Reading the interface of a minibinder against a bacterial cupin

The starting design is a helical minibinder of 88 residues that sits against a helix near the start of its target, a bacterial Cupin 2 conserved barrel protein. All structures and binding outcomes here come from computed models, and none has been measured.

Target sequence: MLYQCQKLFLYLNFIKIMEETFINLLSHKNVKINKIISPPNFISEEFIQDEDEWVILLQGSAILEINQKTKKLVKDSYIFIPAKTPHKIISTDPNIKTIWLAIHIY

Starting design: PKYTKEMEEGFDRKGKEIQNVIDELLEGQSFAEIEAFFEEKAKNSPLMAAVHGLWALMRRHKKAGKPYEIPEEELDKAVLDVLEAAAQ

Computed backbone of the complex, before any changes:
């Protein structure tokens, strides 16, 4: 039991370092604003969502695939992702964390 | 490798040090900074070398869109290496 707890503690904490962090900045009426922090060299699963999304890249860089087309993003790049549009992160900056501001409109 | 009472006590004793490393990794801005941190710390700390090994194992097996697929034996070995080093 104690070994399994120590193993789980190490495992879960190290997974956090490799996953994205989502910080909700605002939830008001039909708008949700999140700050998203992606680790270096991050690759996401594909997302398809019911809401529109505006995203601006505040730090780092990324390659997104949106509706099967790739787009390169650098600092200050922004993109609009319409509802029900498949998208995923192909890669993020290999050297630094990538920070996004995402505005979801329901 | 077999889990011992010395390993259990060592982890409790070194728990703050391990948590401090985790916190610093969470604050890191880049993987290059994280690797430099480990290279420096591992020179004089078997514990930090073992922690670096666990980090590298997990990073190597991370796959997008899928659960982590780390063979249990490899994960157990890396964890036990950390606990053994903490017992020293």
């Amino acid at each position: 039991m104690l070994y399994q707890c120590q193993k789980l503690f190490l495992y879960l904490n190290f997974i956090k370092i490799m996953e994205e962090t989502f910080i909700n900045l605002l939830s008001h009426k039909n708008v949700k604003i999140n700050k998203i922090i992606s680790p270096p060299n991050f690759i996401s699963e594909e997302f398809i969502q019911d809401e529109d999304e505006w995203v601006i890249l505040l730090q780092g860089s990324a390659i997104l695939e949106i509706n099967q087309k790739t787009k390169k993003l650098v600092k200050d790049s922004y993109i609009f992702i319409p509802a029900k549009t498949p998208h995923k992160i192909i890669s993020t900056d290999p050297n630094i964390k990538t920070i996004w501001l995402a505005i979801h409109i329901y | 490798p077999k889990y011992t009472k010395e390993m259990e006590e060592g982890f409790d004793r070194k728990g703050k040090e391990i948590q401090n490393v985790i916190d610093e990794l969470l604050e890191g801005q880049s993987f290059a900074e994280i690797e430099a941190f480990f290279e420096e710390k591992a020179k004089n700390s078997p514990l930090m070398a073992a922690v670096h090994g666990l980090w590298a194992l997990m990073r190597r097996h991370k796959k997008a869109g899928k659960p982590y697929e780390i063979p249990e034996e490899e994960l157990d070995k890396a964890v036990l290496d950390v606990l053994e080093a903490a017992a020293q």

The binder's first, third and fourth helices meet the target helix between Tyr3 and Met18. The binder loop after the first helix reaches target Gln59 and Lys97, and the second helix begins beside target Pro40. Each candidate carries mutations in the binder and is compared with the current lead, the best design up to that point.

Phe11, in the binder's first helix, rests against target Gln6, Phe9 and Leu10. Does Phe11Glu reduce how well the binder holds onto the target?

Prediction: Yes, the modelled hold is reduced, and Phe11 stays. The candidate cannot be placed reliably, so its contacts are unknown. A charged carboxylate is probably a poor substitute for a ring on this largely nonpolar patch.

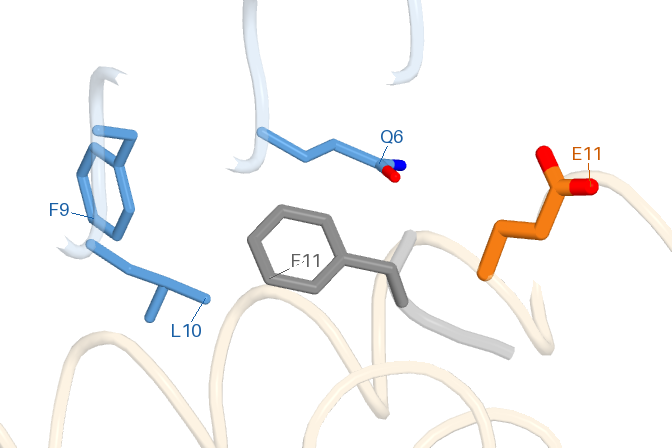
Phe11Glu laid onto the earlier pose by target Gln6, Phe9 and Leu10, with the old side chain gray, the new one orange and target residues blue. These views use one predicted model apiece and draw its polar contacts as dashes; only those that persist from model to model count as bonds in the text.

Ile22, in the first helix, touches target Phe9, Asn13 and Phe14, while Arg59 in the third only grazes target Met18. Does the variant with Ile22Phe and Arg59Leu enhance binding?

Prediction: Yes, it enhances predicted binding and becomes the current lead. Phe22 keeps the old contacts and adds target Leu10, while Leu59 remains marginal. Binder Phe38 gains target Phe14, though binder Ala64 and Tyr68 lose target Ile43 and Met18, respectively. The larger ring may cover the helix better, but the two mutations cannot be credited separately.

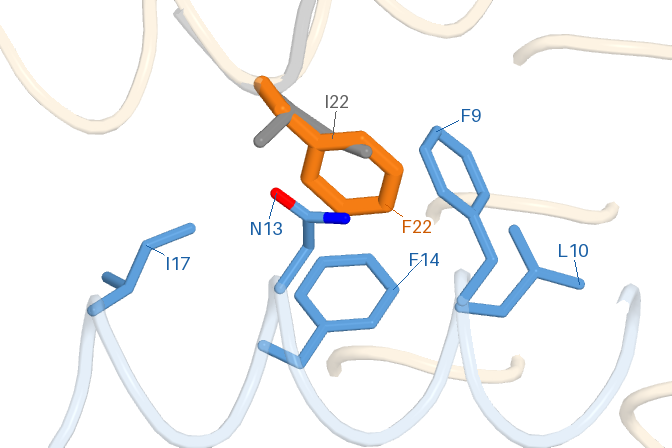
Ile22Phe with target Phe9, Leu10, Asn13, Phe14 and Ile17.

In the current lead, Lys62 of the third helix lies against target Met18, hydrogen bonds to its backbone and forms a salt bridge with target Glu19. Does Lys62Tyr leave binding better or worse?

Prediction: Far better in the model, and this candidate becomes the current lead. Tyr62 gives up the salt bridge but keeps touching target Met18, reaches Asn41 and hydrogen bonds to the backbone of Pro40. Binder Leu25 also gains target Phe14. Tyrosine seems to suit this spot because its ring can lie on the target helix while its hydroxyl reaches the neighbouring loop.

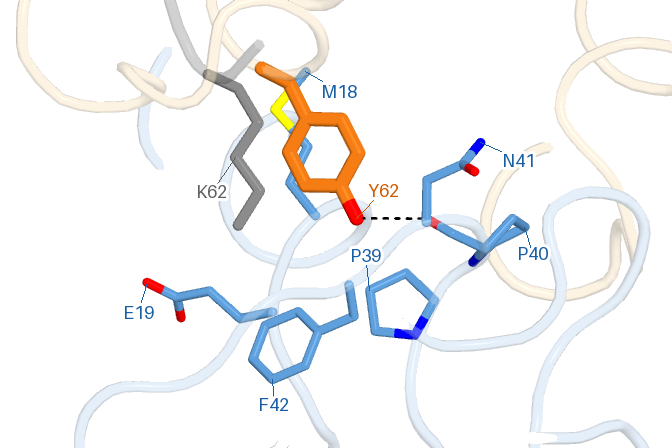
Lys62Tyr with target Met18, Glu19 and Pro39 through Phe42.

Trp55, in the third helix, covers target Phe14, Ile17 and Met18. Does Trp55Met make this a better or a worse binder?

Prediction: A much worse binder is expected, so Trp55 stays. Met55 reaches only target Phe14, and binder Phe22 shifts away from target Phe9 and Leu10. A slender, flexible chain apparently cannot replace the broad indole ring, even though both are hydrophobic.

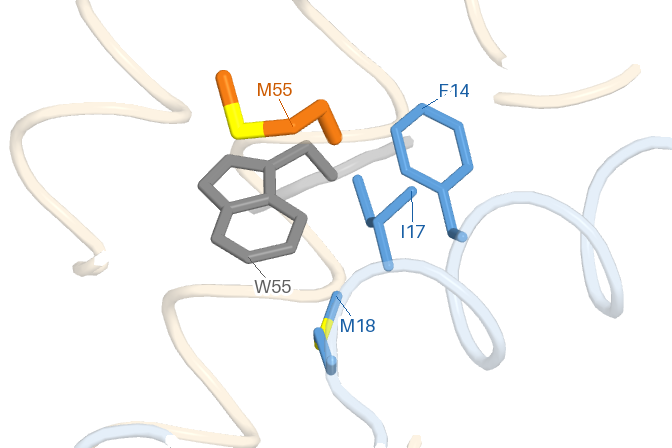
Trp55Met with target Phe14, Ile17 and Met18.

One turn along, binder Met58 touches target Tyr11 and Ile15, and shares target Phe14 and Met18 with binder Trp55. Would Trp55Leu with Met58Gly likely compromise the hold?

Prediction: Yes, it is expected to compromise it severely, and neither mutation is kept. Leu55 only brushes target Ile17, and Gly58 scarcely reaches target Phe14 and Met18. Removing so much side chain probably hollows out the interface, and glycine may also loosen the helix.

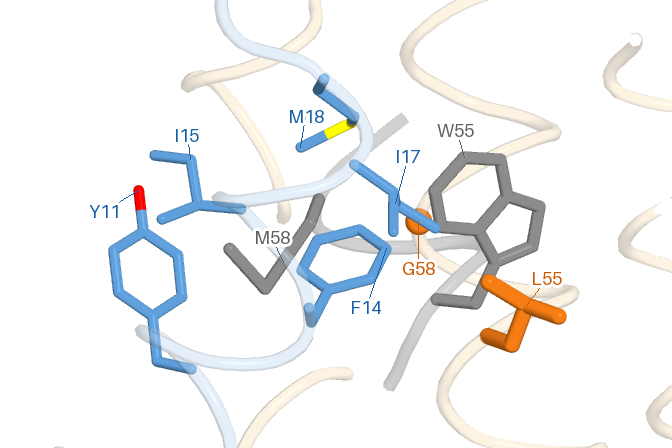
Trp55Leu and Met58Gly with target Tyr11, Phe14, Ile15, Ile17 and Met18.

Binder Phe11 still lies on target Gln6, Phe9 and Leu10. Does Phe11His reduce the binder's hold?

Prediction: Yes, the computed hold is reduced, and the current lead stands. His11 touches the same residues, so lost partners at this position do not explain the result. Taken with the glutamate candidate, it suggests that the patch prefers a nonpolar side chain, and that a ring alone is not enough.

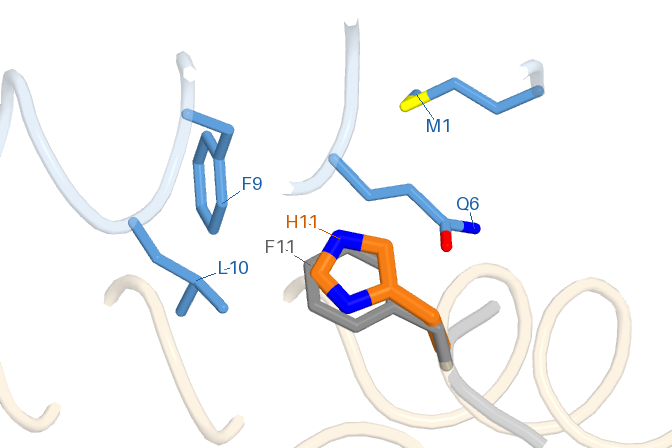
Phe11His with target Met1, Gln6, Phe9 and Leu10.

Binder Tyr3, in the opening loop, touches target Tyr3 and hydrogen bonds to target Gln6. Glu72, in the fourth helix, forms a salt bridge with target Lys7. Does the variant with Tyr3Thr and Glu72Lys enhance binding?

Prediction: No, it greatly reduces predicted binding and is set aside. Neither new residue maintains contact with the target. Threonine probably lacks the reach, and lysine puts a positive charge near another, but their shares of the loss are unknown.

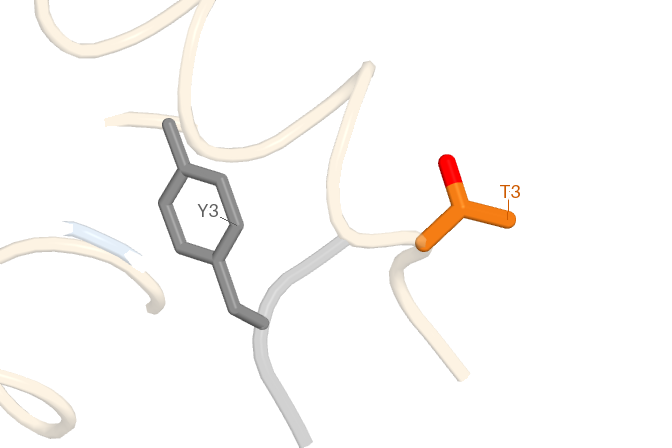
Tyr3Thr, with the earlier binder laid onto the new pose.

Leu25, in the first helix, meets target Phe14 and Ile17, and Val79, in the fourth, meets target Tyr3 and Lys7. Do Leu25Val and Val79Leu together leave binding better or worse?

Prediction: Far worse in the model, so both are dropped. Val25 retains only target Ile17, and Leu79 trades target Tyr3 for Leu10. Binder Leu54 and Leu75 lose target Leu10 and Lys7, respectively. Shortening one side chain while lengthening another may upset the fit along the helix.

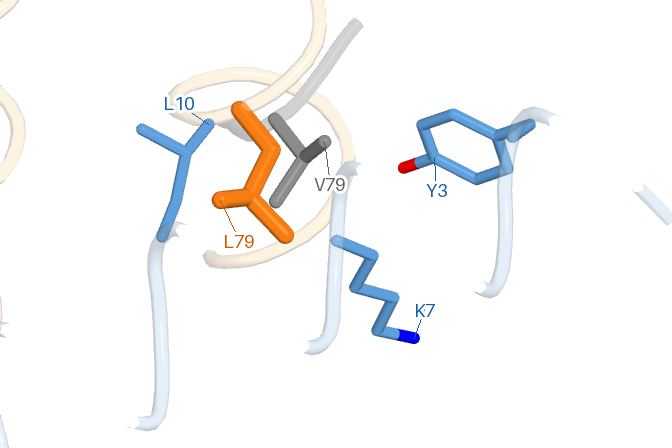
Val79Leu with target Tyr3, Lys7 and Leu10.

Leu83, late in the fourth helix, sits against target Tyr3 and Gln6. Does Leu83Ile make this a better or a worse binder?

Prediction: Neither; predicted binding stays comparable, and the current lead keeps leucine. Ile83 has the same partners, and small additions elsewhere bring no clear benefit. This position seems to tolerate different branching in a nonpolar side chain of equal size.

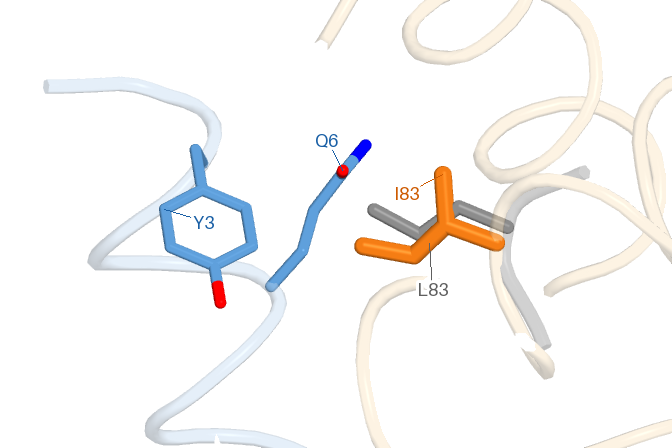
Leu83Ile with target Tyr3 and Gln6.

Ile34, in the second helix, just skims target Ile17, while binder Tyr62 links target Met18 to Pro40 and Asn41. Would Ile34Arg with Tyr62Gln likely compromise the hold?

Prediction: Yes, a large loss is expected, and the pair is dropped. The model settles on no dependable arrangement. Losing the ring, bringing a charge near a nonpolar surface, or both could be responsible.

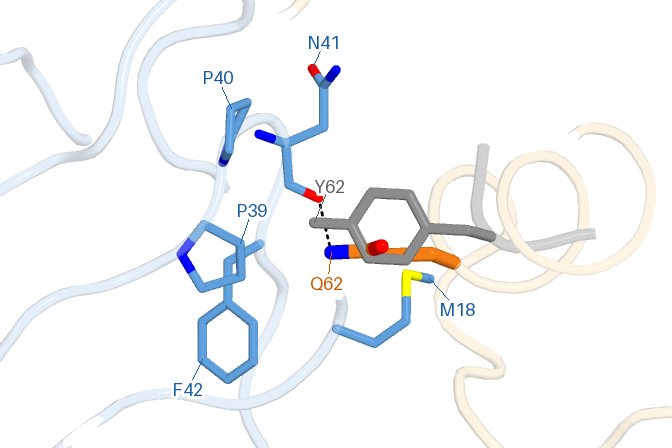
Tyr62Gln with target Met18 and Pro39 through Phe42.

Binder Leu25 touches target Phe14 and Ile17 from near the end of the first helix. Does Leu25Pro reduce how well the binder holds on?

Prediction: Yes, the modelled hold is sharply reduced, and proline is not kept. Pro25 makes no lasting target contact, and binder Gln29 loses its hydrogen bonds to target Gln59 and Lys97. Proline cannot donate a backbone hydrogen bond, so it may distort the helix and displace the following loop.

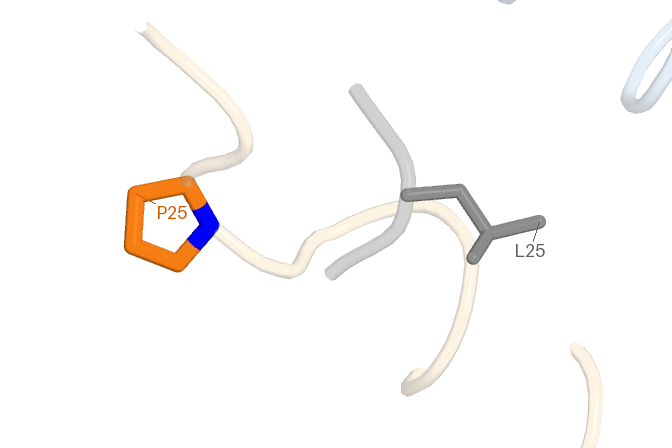
Leu25Pro, with the earlier binder laid onto the new pose.

Binder Tyr62 meets target Met18, Pro40 and Asn41, and at the other end of the site binder Leu83 meets target Tyr3 and Gln6. Does the variant with Tyr62Leu and Leu83Tyr enhance binding?

Prediction: No, predicted binding falls steeply, and the current lead is unchanged. The placement is too uncertain to read contacts from. Leucine lacks the hydroxyl for reaching the target loop, and Tyr83 might crowd its neighbours, but neither explanation is isolated.

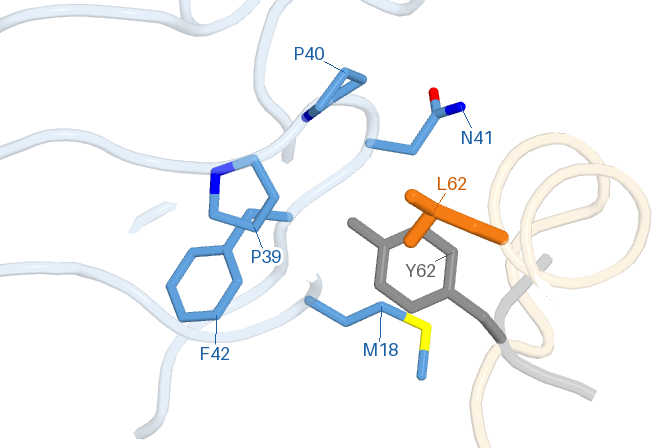
Tyr62Leu with target Met18 and Pro39 through Phe42.

Leu75, in the fourth helix, lies against target Lys7 and Tyr11. Does Leu75Glu leave binding better or worse?

Prediction: Far worse as computed, so Leu75 stays. No trustworthy complex emerges. Although glutamate could in principle pair with target Lys7, this position probably needs to cover the lysine's hydrocarbon stem and the nearby ring, where burying a charge is costly.

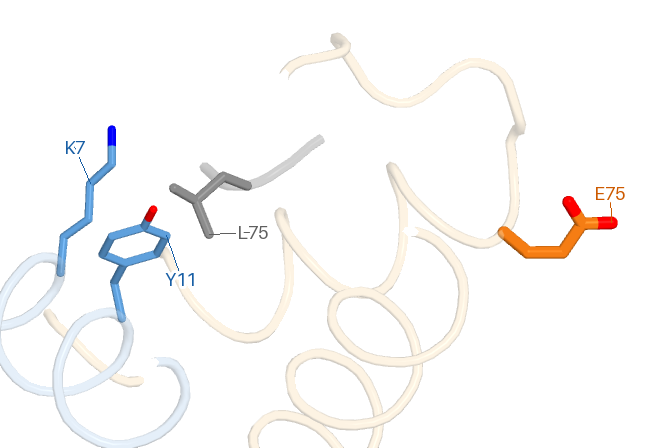
Leu75Glu laid onto the earlier pose, with target Lys7 and Tyr11.

Binder Leu25 touches target Phe14 and Ile17, and Val51 meets the same phenylalanine from the third helix. Do Leu25Ile and Val51Leu make this a better or a worse binder?

Prediction: A better binder is expected, and the pair joins the current lead. Both positions keep their partners, while binder Leu26 loses target Ile17, so the contacts do not explain the gain. A snugger fit around target Phe14 is possible, from either mutation or both.

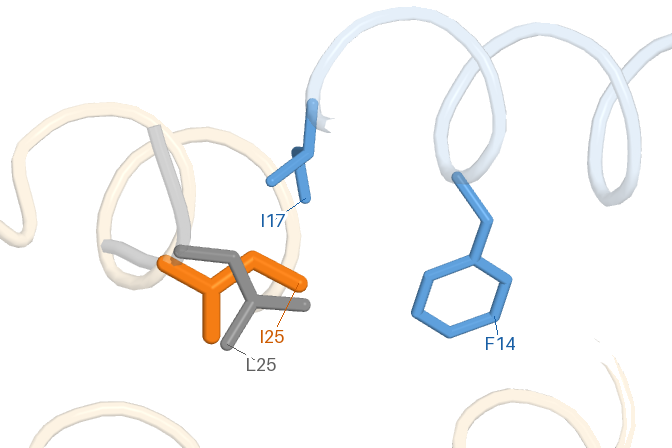
Leu25Ile with target Phe14 and Ile17.

Gln19, in the first helix, lightly touches target Phe9 and Asn13, and Phe31, in the second, rests on target Pro40. Would Gln19Leu with Phe31His likely compromise the hold?

Prediction: Yes, the predicted hold is far weaker, and neither is kept. Leu19 settles on target Phe9, but His31 leaves Pro40 for target Met18, hydrogen bonding to its backbone. Binder Phe22 loses target Phe9 and Leu10, and binder Ile25 loses target Phe14. The binder appears to shift, and even a new salt bridge from its Asp23 to target Lys16 does not compensate.

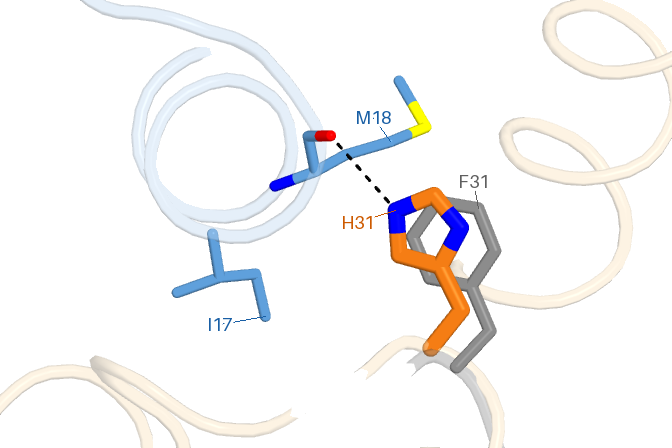
Phe31His with target Ile17 and Met18, the earlier binder laid onto the new pose.

Gly28, in the loop after the first helix, hydrogen bonds through its backbone to target Lys97. Does Gly28Met reduce the binder's hold?

Prediction: No, the modelled hold becomes firmer, and this is now the current lead. Met28 keeps the backbone bond without adding a partner, and binder Leu26 regains target Ile17. Replacing flexible glycine may steady the loop, though the contacts alone do not establish that.

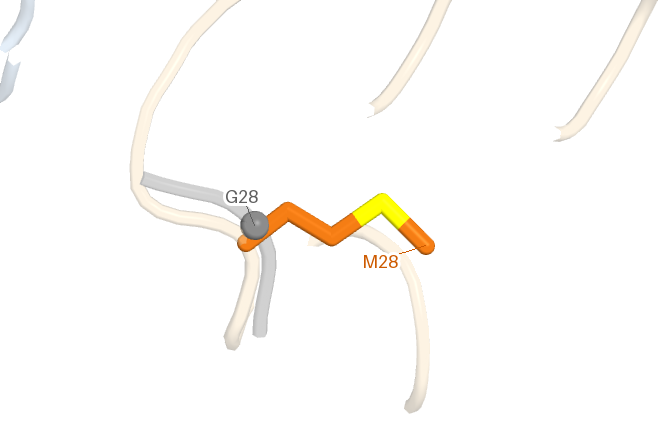
A close view of Gly28Met.

Binder Met28 has that backbone bond to target Lys97. Binder Tyr62 now touches target Met18, Asn41 and Phe42, and hydrogen bonds to the backbones of Pro40 and Phe42. Does the variant with Met28Tyr and Tyr62Leu enhance binding?

Prediction: No, it greatly reduces computed binding and is dropped. Tyr28 preserves the backbone bond, but Leu62 reaches only target Met18. Losing the link to the target loop is the likelier cause, although a cost from Tyr28 cannot be excluded.

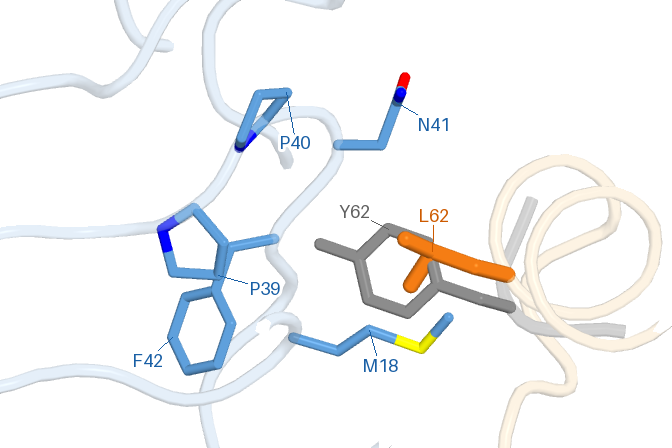
Tyr62Leu beside target Met18, Pro40, Asn41 and Phe42.

Binder Phe31 lays its ring against target Pro40. Does Phe31Ala leave binding better or worse than in the current lead?

Prediction: Far worse in the model, so Phe31 stays. Ala31 forms a backbone hydrogen bond with target Asn95 but no longer touches Pro40. Binder Tyr62 loses its hydrogen bonds to target Pro40 and Phe42, and binder Gln29 loses target Gln59. The phenyl ring probably helps position the binder against these loops, which also fits the shift seen in the His31 candidate.

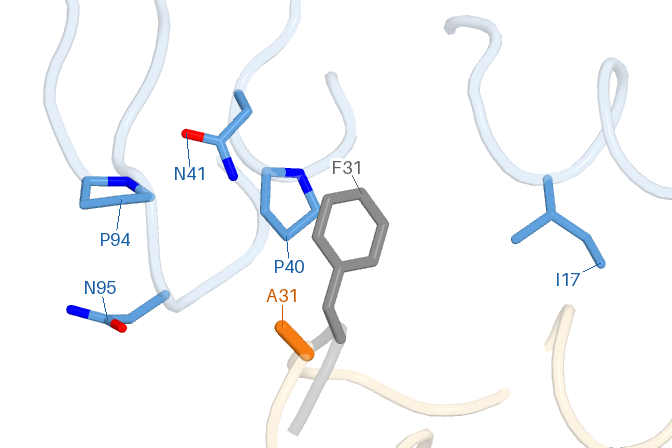
Phe31Ala with target Ile17, Pro40, Asn41, Pro94 and Asn95.

The best design in the series carries Ile22Phe, Leu25Ile, Gly28Met, Val51Leu, Arg59Leu and Lys62Tyr, and is predicted to bind far better than the starting design.

Final design: PKYTKEMEEGFDRKGKEIQNVFDEILEMQSFAEIEAFFEEKAKNSPLMAALHGLWALMLRHYKAGKPYEIPEEELDKAVLDVLEAAAQ

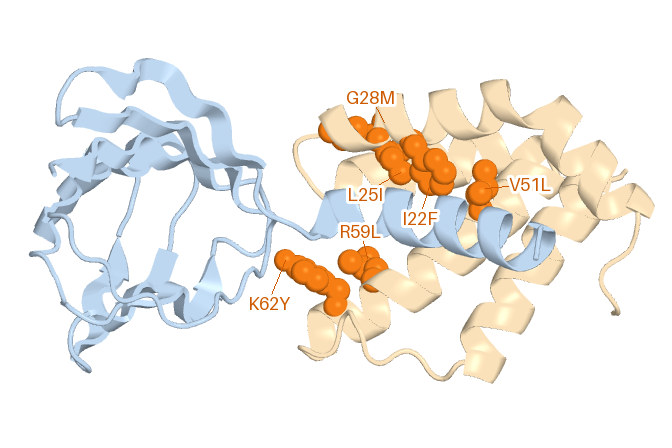
The whole final complex, with the target pale blue, the binder pale orange and side chains that differ from the start as orange spheres.

Against this target, the predictions favor broad nonpolar coverage of its helix, centred on Phe14. On the binder, that means rings at Phe11 and Trp55, leucine at 75, and well-fitted hydrophobic side chains at 22, 25, 51 and 58, with the evidence for that last group coming mostly from paired mutations. Toward the start of the target helix, they favor keeping binder Tyr3 and the acidic Glu72, also tested together, while position 83 accepts leucine or isoleucine.

The predictions also favor reaching the target's loops. Binder Tyr62 offers a ring and a hydroxyl to the stretch from target Pro40 to Phe42, binder Phe31 rests on that proline, and methionine is preferred to glycine at binder position 28, beside target Lys97. They argue against charged or polar replacements on the nonpolar face, shrinking the large interface side chains, and putting proline near the end of the first helix.